Nanobody design against a Nostoc sphaeroides Fe2OG dioxygenase domain-containing protein

Target sequence: MELGFVKKRIEKFVDIKFNSVLANLYRDGSDSNGWHSDNEKELGENPIIASLSLGASRKFKLRNNRNGENIDLILENGSLLIMAGSTQTYWKHTVPKTRQNVSPRINLTYRVVNNLNP

Starting nanobody, numbered sequentially along its chain, as is the target: EVQLVESGGGLVQAGGSLGLSCSASGLTFLPALMGWYRQAPGKQREFVARIIDDSRTIYADTVKGRFTISRDNAKNTVYLQMNSLKPEDTAVYYCSSALIINEEYWGQGTLVTVSS

In silico complex, binder last:
Amino acid sequence: MELGFVKKRIEKFVDIKFNSVLANLYRDGSDSNGWHSDNEKELGENPIIASLSLGASRKFKLRNNRNGENIDLILENGSLLIMAGSTQTYWKHTVPKTRQNVSPRINLTYRVVNNLNP
Amino acid sequence: EVQLVESGGGLVQAGGSLGLSCSASGLTFLPALMGWYRQAPGKQREFVARIIDDSRTIYADTVKGRFTISRDNAKNTVYLQMNSLKPEDTAVYYCSSALIINEEYWGQGTLVTVSS
Repeated sequence: MELGFVKKRIEKFVDIKFNSVLANLYRDGSDSNGWHSDNEKELGENPIIASLSLGASRKFKLRNNRNGENIDLILENGSLLIMAGSTQTYWKHTVPKTRQNVSPRINLTYRVVNNLNP
Repeated sequence: EVQLVESGGGLVQAGGSLGLSCSASGLTFLPALMGWYRQAPGKQREFVARIIDDSRTIYADTVKGRFTISRDNAKNTVYLQMNSLKPEDTAVYYCSSALIINEEYWGQGTLVTVSS
């Protein structure tokens, strides 16, 4: 997979240039990411977060902070998830643990990091 | 389940204006990118506009300067204001919602007919 091509495709779709990528390895079902929002100050208001999934499928959940509404997704190999608008304000997300035997997964998270603390 | 319902379509004379709305139900502050596409008879569905957040919008070249997309997050509603309409704008207009690229939710569409 040509990662530069994928980054450019996402950038055209949302009309921005990403300047940061974070890689996370989920070795098996015991690796997880707890409920959180990507709301760090350096991301600014209403950040655009793009997530490329590589390898094993994993469940991804969004939960509304106010009323507990849920969106359940399965992020398969090659999935391009886009979170934008007020998502990081009103929703948390998670990659829950699973006891099922799963192969490794890598997630690439593309972001725009603002240099607010030079 | 997310459900998208378009409204506001109808018959309008060339040069006129029409406002479309798309109500998203089932979720509060829908966390997805919202957009409008259209399909004229015998043609493929084509991109019209996308709203990323309150400050970032994308338009097809054929509609720039004439159409405006906006969203009211409190109402879970996306709007398309269409001005200076042309017969070429005649199409079924579809609201779209995407969390995963190429796995969009779609409304049933609303017909816009622009007469000469």

Every structure and outcome here is computed, reflecting a prediction of the interface rather than a laboratory measurement.

The first mutant swaps the binder's Thr28 to Ile, Pro31 to Ile and Arg50 to Lys. It is predicted to bind less tightly than the starting design, which serves as the template, the best design so far. In CDR1, Thr28 hydrogen bonds with the target's Asn64, Asn67 and Glu69, whereas Ile28 has no hydroxyl and only rests against target Ile71. Ile31 still touches the target's Thr87 and Trp91 but loses Ile71 and the backbone hydrogen bond to Thr87. In CDR2, Lys50 keeps arginine's bond to the backbone of target Phe13 but no longer packs against it. The lost polar contacts are a plausible cost, though no single swap can be blamed.

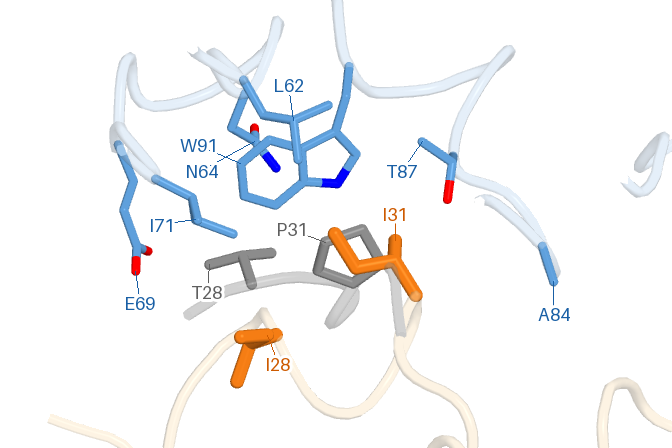
Pro31 to Ile and Thr28 to Ile near the target's Glu69, Ile71, Thr87 and Trp91, with old side chains gray, new ones orange and target residues blue. In every panel, a dashed line is a polar contact in that particular model; a bond that most other predictions lack is treated as absent in the text.

The next mutant changes Ile52 to Leu and Arg56 to Gln in CDR2. After these swaps, the binder is expected to show a large loss in affinity relative to the template. Ile52 lies against the target's Val14 and Ile48, while leucine, which branches farther from the backbone, meets only Ile48. Arg56 packs against that same Ile48 and hydrogen bonds to the backbone of target Asn46, but the shorter glutamine merely grazes the area. Both swaps seem to loosen the hold on one hydrophobic patch.

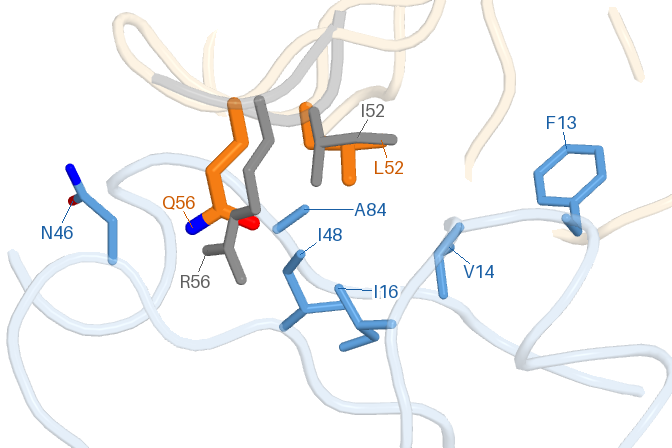
Ile52 to Leu and Arg56 to Gln beside the target's Val14, Asn46 and Ile48.

With the template as the baseline, swapping Leu33 to Ile and Arg50 to Phe sharply lowers predicted affinity. The mutant cannot be placed on the target with confidence, so only the old contacts offer clues. Leu33, in CDR1, sits against the target's Phe13, Ile82 and Ala84, a fit that a differently branched side chain may disturb. Phenylalanine at 50 cannot donate arginine's hydrogen bond to the backbone of target Phe13.

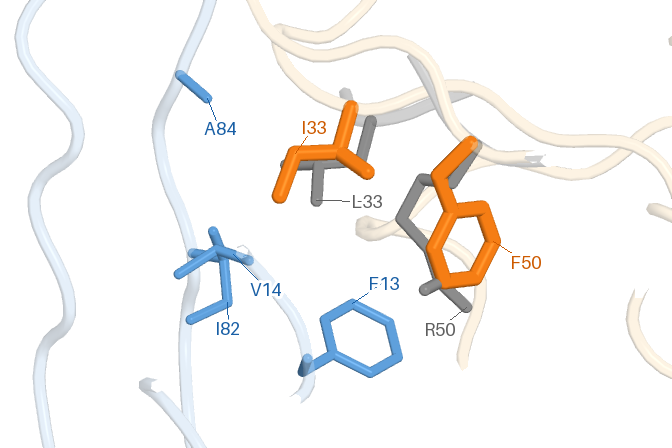
Leu33 to Ile and Arg50 to Phe, laid onto the template's pose, near the target's Phe13, Ile82 and Ala84.

Swapping Thr28 to Ser, Asp53 to Val and Arg56 to Gln likely makes a much looser binder than the template, as modelled. The binder shifts on the target. Ser28 retains a hydrogen bond to target Glu69 but loses Asn64 and Asn67. Val53 in CDR2 settles against the target's Ala84 and Gly85, where aspartate made little contact, and Gln56 leaves the target's Asn46 and Ile48 for the backbone of Val14. The new contacts apparently do not repay what is lost.

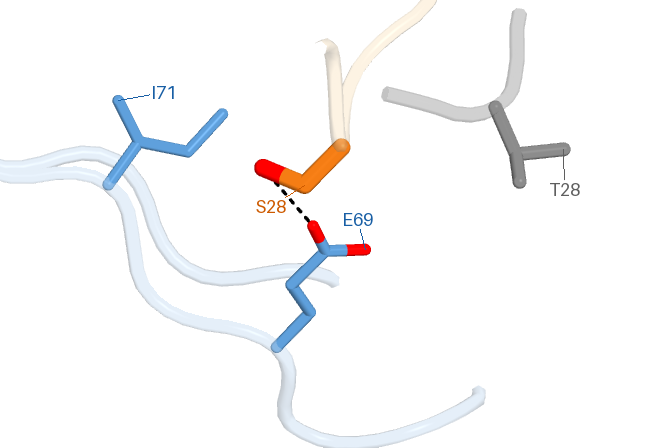
Thr28 to Ser by the target's Glu69 and Ile71, with the old binder laid onto the new pose.

With Gly26 to Tyr and Arg56 to Lys, the modelled binder engages the target less strongly than the template does. Tyr26 in CDR1 leans on target Glu69, which glycine hardly reached, but the binder's Pro31 loses contact with the target's Ile71 and Trp91. Lys56 turns from the target's Asn46 and Ile48 to Asp15, touching it and bonding to its backbone. Keeping the positive charge at 56 thus does not preserve arginine's contacts.

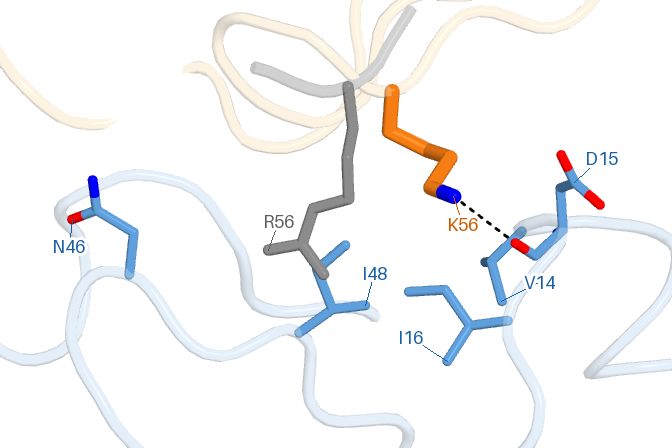
Arg56 to Lys among the target's Asp15, Asn46 and Ile48.

According to the prediction, the mutant with Leu30 to Glu and Asn102 to Asp binds better than the template. Leu30 in CDR1 has no lasting contact, whereas Glu30 forms a salt bridge with target Arg66 and a hydrogen bond with target Trp91. In CDR3, Asp102 turns asparagine's hydrogen bond with target Arg9 into a salt bridge. Each swap sets a carboxylate opposite an arginine, which probably explains the gain, although their shares are unknown. Both enter the template.

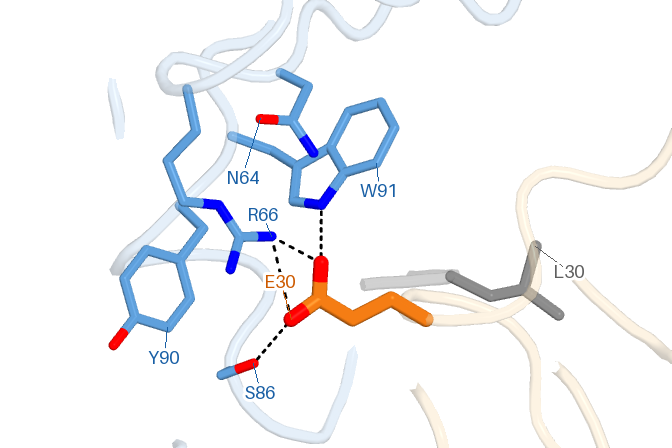
Leu30 to Glu beside the target's Arg66 and Trp91.

The mutant with Arg56 to Gly and Ile101 to Tyr should, by prediction, bind far less tightly than this updated template. No reliable complex emerges. Ile101 in CDR3 nestles among the target's Ile10, Phe13, Leu80 and Ile82 while pairing its backbone with that of Leu80. Tyrosine may be too bulky and polar for that space, and glycine removes the side chain that reached the target's Asn46 and Ile48.

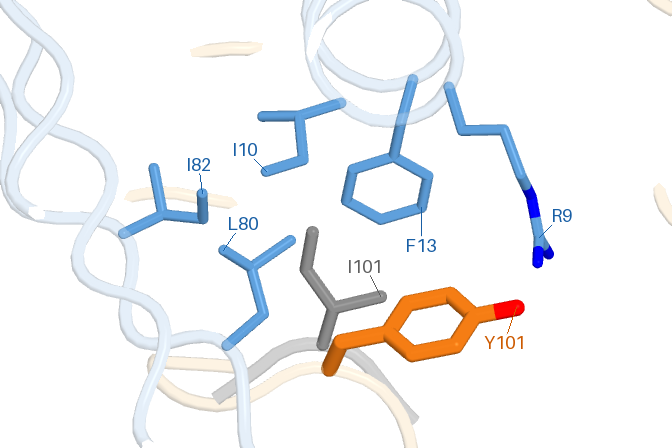
Ile101 to Tyr among the target's Ile10, Phe13, Leu80 and Ile82.

After Pro31 to Leu and Ile58 to Val, the binder is expected to show a gain in affinity over the template. Leu31 keeps proline's contacts with the target's Thr87 and Trp91 and gives up Ile71. Val58 in CDR2 touches the target's Val14 and Asp15 just as isoleucine did. Nothing new is contacted, so the contacts do not explain the gain. Both swaps are carried forward.

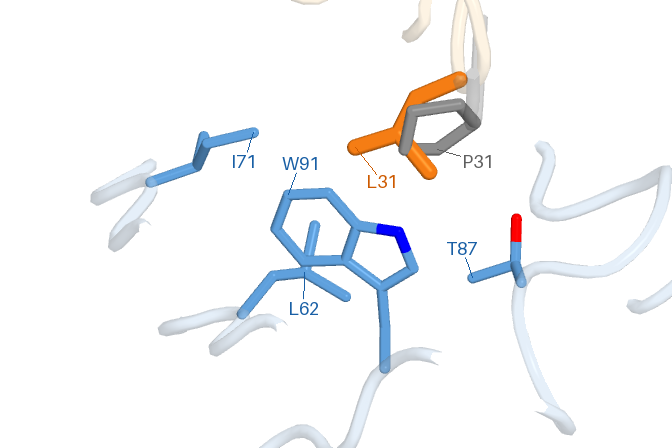
Pro31 to Leu near the target's Ile71, Thr87 and Trp91.

Taking that template as the baseline, Leu31 to Tyr together with Arg56 to Lys greatly lowers computed affinity. The binder's position becomes uncertain. A rigid phenol ring may not fit where leucine meets the target's Thr87 and Trp91. Lys56, however, already appeared in a weaker mutant, where it left the target's Asn46 and Ile48, so either swap could contribute.

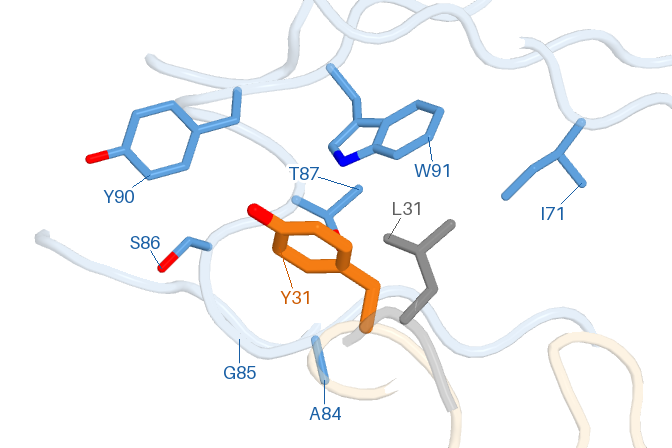
Leu31 to Tyr next to the target's Thr87, Tyr90 and Trp91.

Leu99 to Trp and Glu103 to Thr, both in CDR3, likely make a looser binder than the template, going by the prediction. In the template, Leu99 holds the target through a backbone hydrogen bond with Ile82. Trp99 keeps this, adds another bond to that backbone and spreads over the target's Leu62, Ile71, Leu73 and Leu81. Thr103 loses only a faint touch on target Ser79. The contacts do not account for the decline, and they show that a larger footprint need not improve a design.

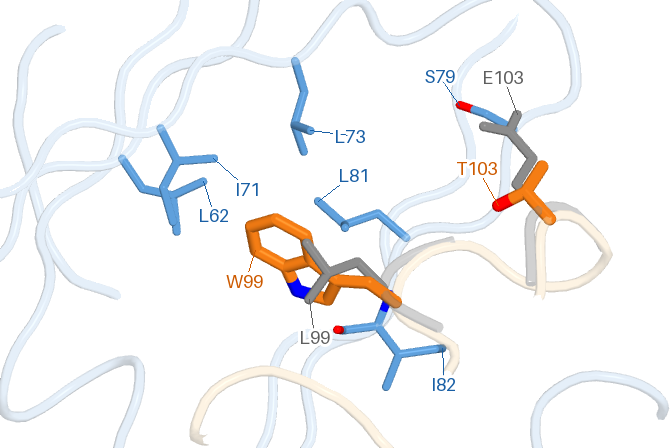
Leu99 to Trp and Glu103 to Thr near the target's Leu62, Leu73, Ser79, Leu81 and Ile82.

With Ile52 to Lys and Glu103 to Lys, the binder is predicted to engage the target far less strongly than the template does. It finds no dependable placement. Lys52 brings a charge to the spot where isoleucine covers the target's Val14 and Ile48, and shielding a charge from water without a partner is costly. That seems the likelier cause, as Glu103 only brushes target Ser79, but the charge reversal at 103 may also matter.

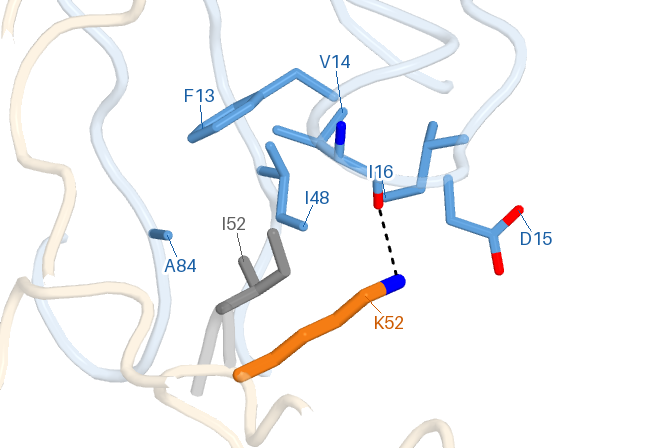
Ile52 to Lys by the target's Val14 and Ile48.

According to the prediction, combining Thr28 to Lys, Arg50 to Phe and Ile100 to Phe gives much worse binding than the template. The complex is too uncertain to read new contacts. Lysine replaces a small residue that bonds to target Glu69 and fits against the target's Ile71 and Trp91. Phe50 again removes the donor to the backbone of target Phe13. In CDR3, Phe100 puts a ring where isoleucine lies on the target's Ser79 and Leu81, possibly crowding it.

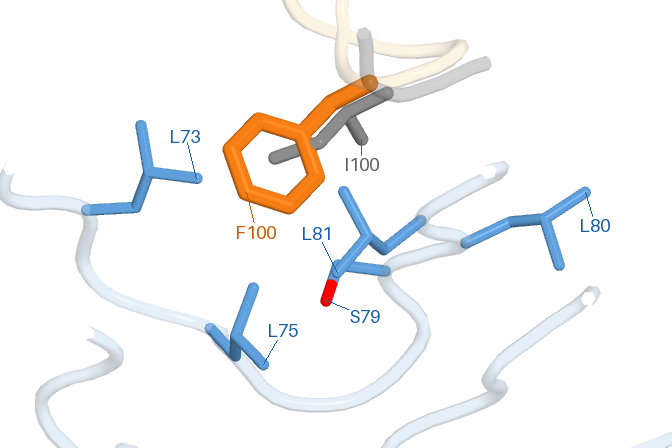
Ile100 to Phe near the target's Leu75, Ser79 and Leu81.

The mutant with Ile52 to Tyr and Arg56 to Ile should bind much less tightly than the template, as computed. Tyr52 keeps target Val14 but trades Ile48 for Ile82. Ile56 still covers target Ile48, yet its side chain cannot hydrogen bond. Elsewhere, the binder's Leu33 loses its packing against target Ile82, and its Leu99 loses the backbone bond to the same residue. The tyrosine may be intruding on contacts that the other loops rely on.

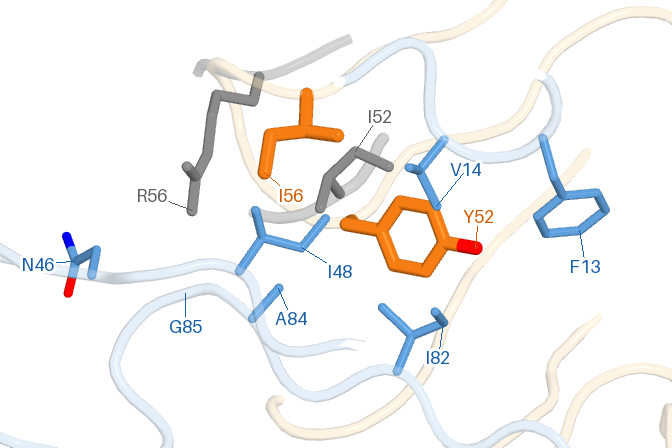
Ile52 to Tyr and Arg56 to Ile among the target's Val14, Asn46, Ile48 and Ile82.

After Ala32 to Tyr, Arg56 to His and Ala98 to Val, the binder is expected to show higher affinity than the template. His56 stays on target Ile48 and exchanges the Asn46 bond for hydrogen bonds to the backbone of the target's Val14 and Asp15. Unlike the earlier replacements at 56, it combines this packing with hydrogen bonding. Val98 in CDR3 reaches target Phe13, which alanine did not, and the binder's Leu99 gains target Leu81 while its Ile101 loses target Ile10. Position 32 in CDR1 makes no stable contact before or after. His56 and Val98 are plausible contributors, though neither is tested alone, and all three swaps join the template.

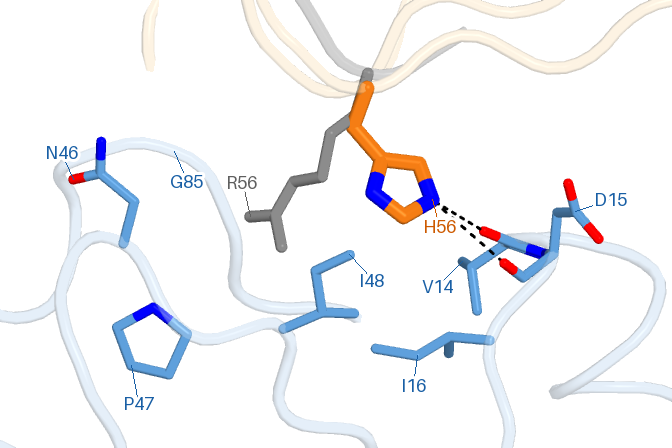
Arg56 to His beside the target's Val14, Asp15, Asn46 and Ile48.

Against this template, Val58 to Ile with Leu99 to Ile keeps predicted affinity at about baseline. Ile58 touches the target's Val14 and Asp15 as valine does. Ile99 loses target Leu73 but retains Leu81 and the backbone bond to Ile82. Both positions appear to tolerate these similar aliphatic residues, and the template stays unchanged.

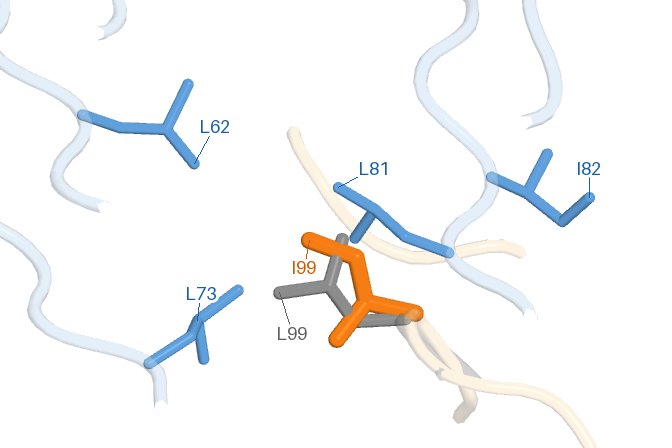
Leu99 to Ile near the target's Leu73, Leu81 and Ile82.

Leu33 to His, Arg50 to Lys and Ile52 to Arg likely make a far looser binder than the template, judging by the prediction. No trustworthy binding arrangement is found. Leu33 covers the target's Phe13 and Ile82, and Ile52 its Val14 and Ile48, so the swaps put polar and charged groups onto a greasy surface. Lys50 may add to the cost, having lost its packing against target Phe13 when tried earlier.

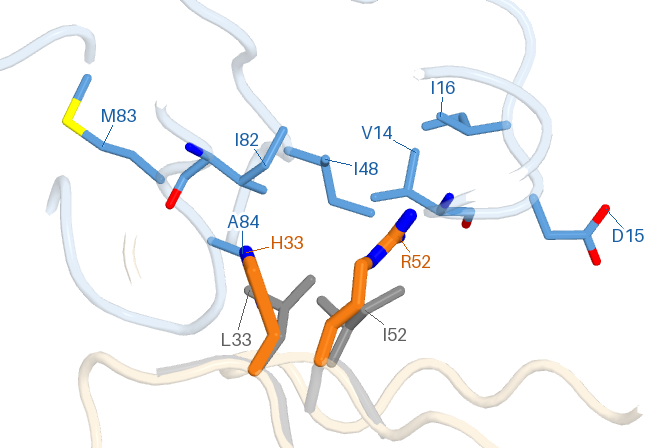
Leu33 to His and Ile52 to Arg, laid onto the template's pose, near the target's Val14, Ile48 and Ile82.

The best design overall is the template carrying Glu30, Leu31, Tyr32, His56, Val58, Val98 and Asp102. It is predicted to bind far better than the starting nanobody, with a confidently modelled interface.

Final sequence: EVQLVESGGGLVQAGGSLGLSCSASGLTFELYLMGWYRQAPGKQREFVARIIDDSHTVYADTVKGRFTISRDNAKNTVYLQMNSLKPEDTAVYYCSSVLIIDEEYWGQGTLVTVSS

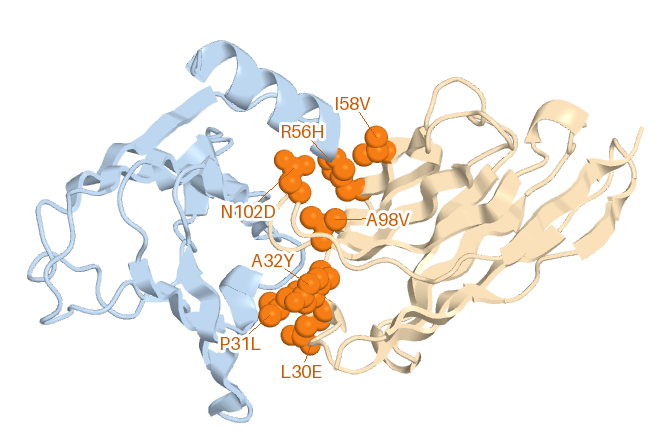
The whole final complex, with the target pale blue, the binder pale orange and side chains that differ from the start as orange spheres.

The predictions favor a binder that covers the target's Phe13, Val14, Ile48, Leu81 and Ile82 with moderately sized aliphatic side chains: Leu33, Ile52, Val98, Leu or Ile at 99, Ile100 and Ile101, with Val or Ile at 58. The backbones of binder residues 99 and 101 should stay paired with the target's Ile82 and Leu80. Around this core, they favor acids at binder positions 30 and 102 facing the target's Arg66 and Arg9, Thr28 bonding to target Glu69, and Leu31 against the target's Thr87 and Trp91. The target's backbone from Phe13 to Asp15 is best served by side chains that both pack and hydrogen bond, as the binder's Arg50 and His56 do.

The predictions disfavor charged or polar groups at binder positions 33 and 52, and large aromatic rings at 31, 50, 52 and 99 to 101. Every mutant that replaces Thr28, Leu33, Arg50 or Ile52 fares worse, even when the swap is conservative. Since swaps always come in combination, these preferences are inferences about each position, and the safest reading is to preserve the aliphatic core and match the charges at its edges.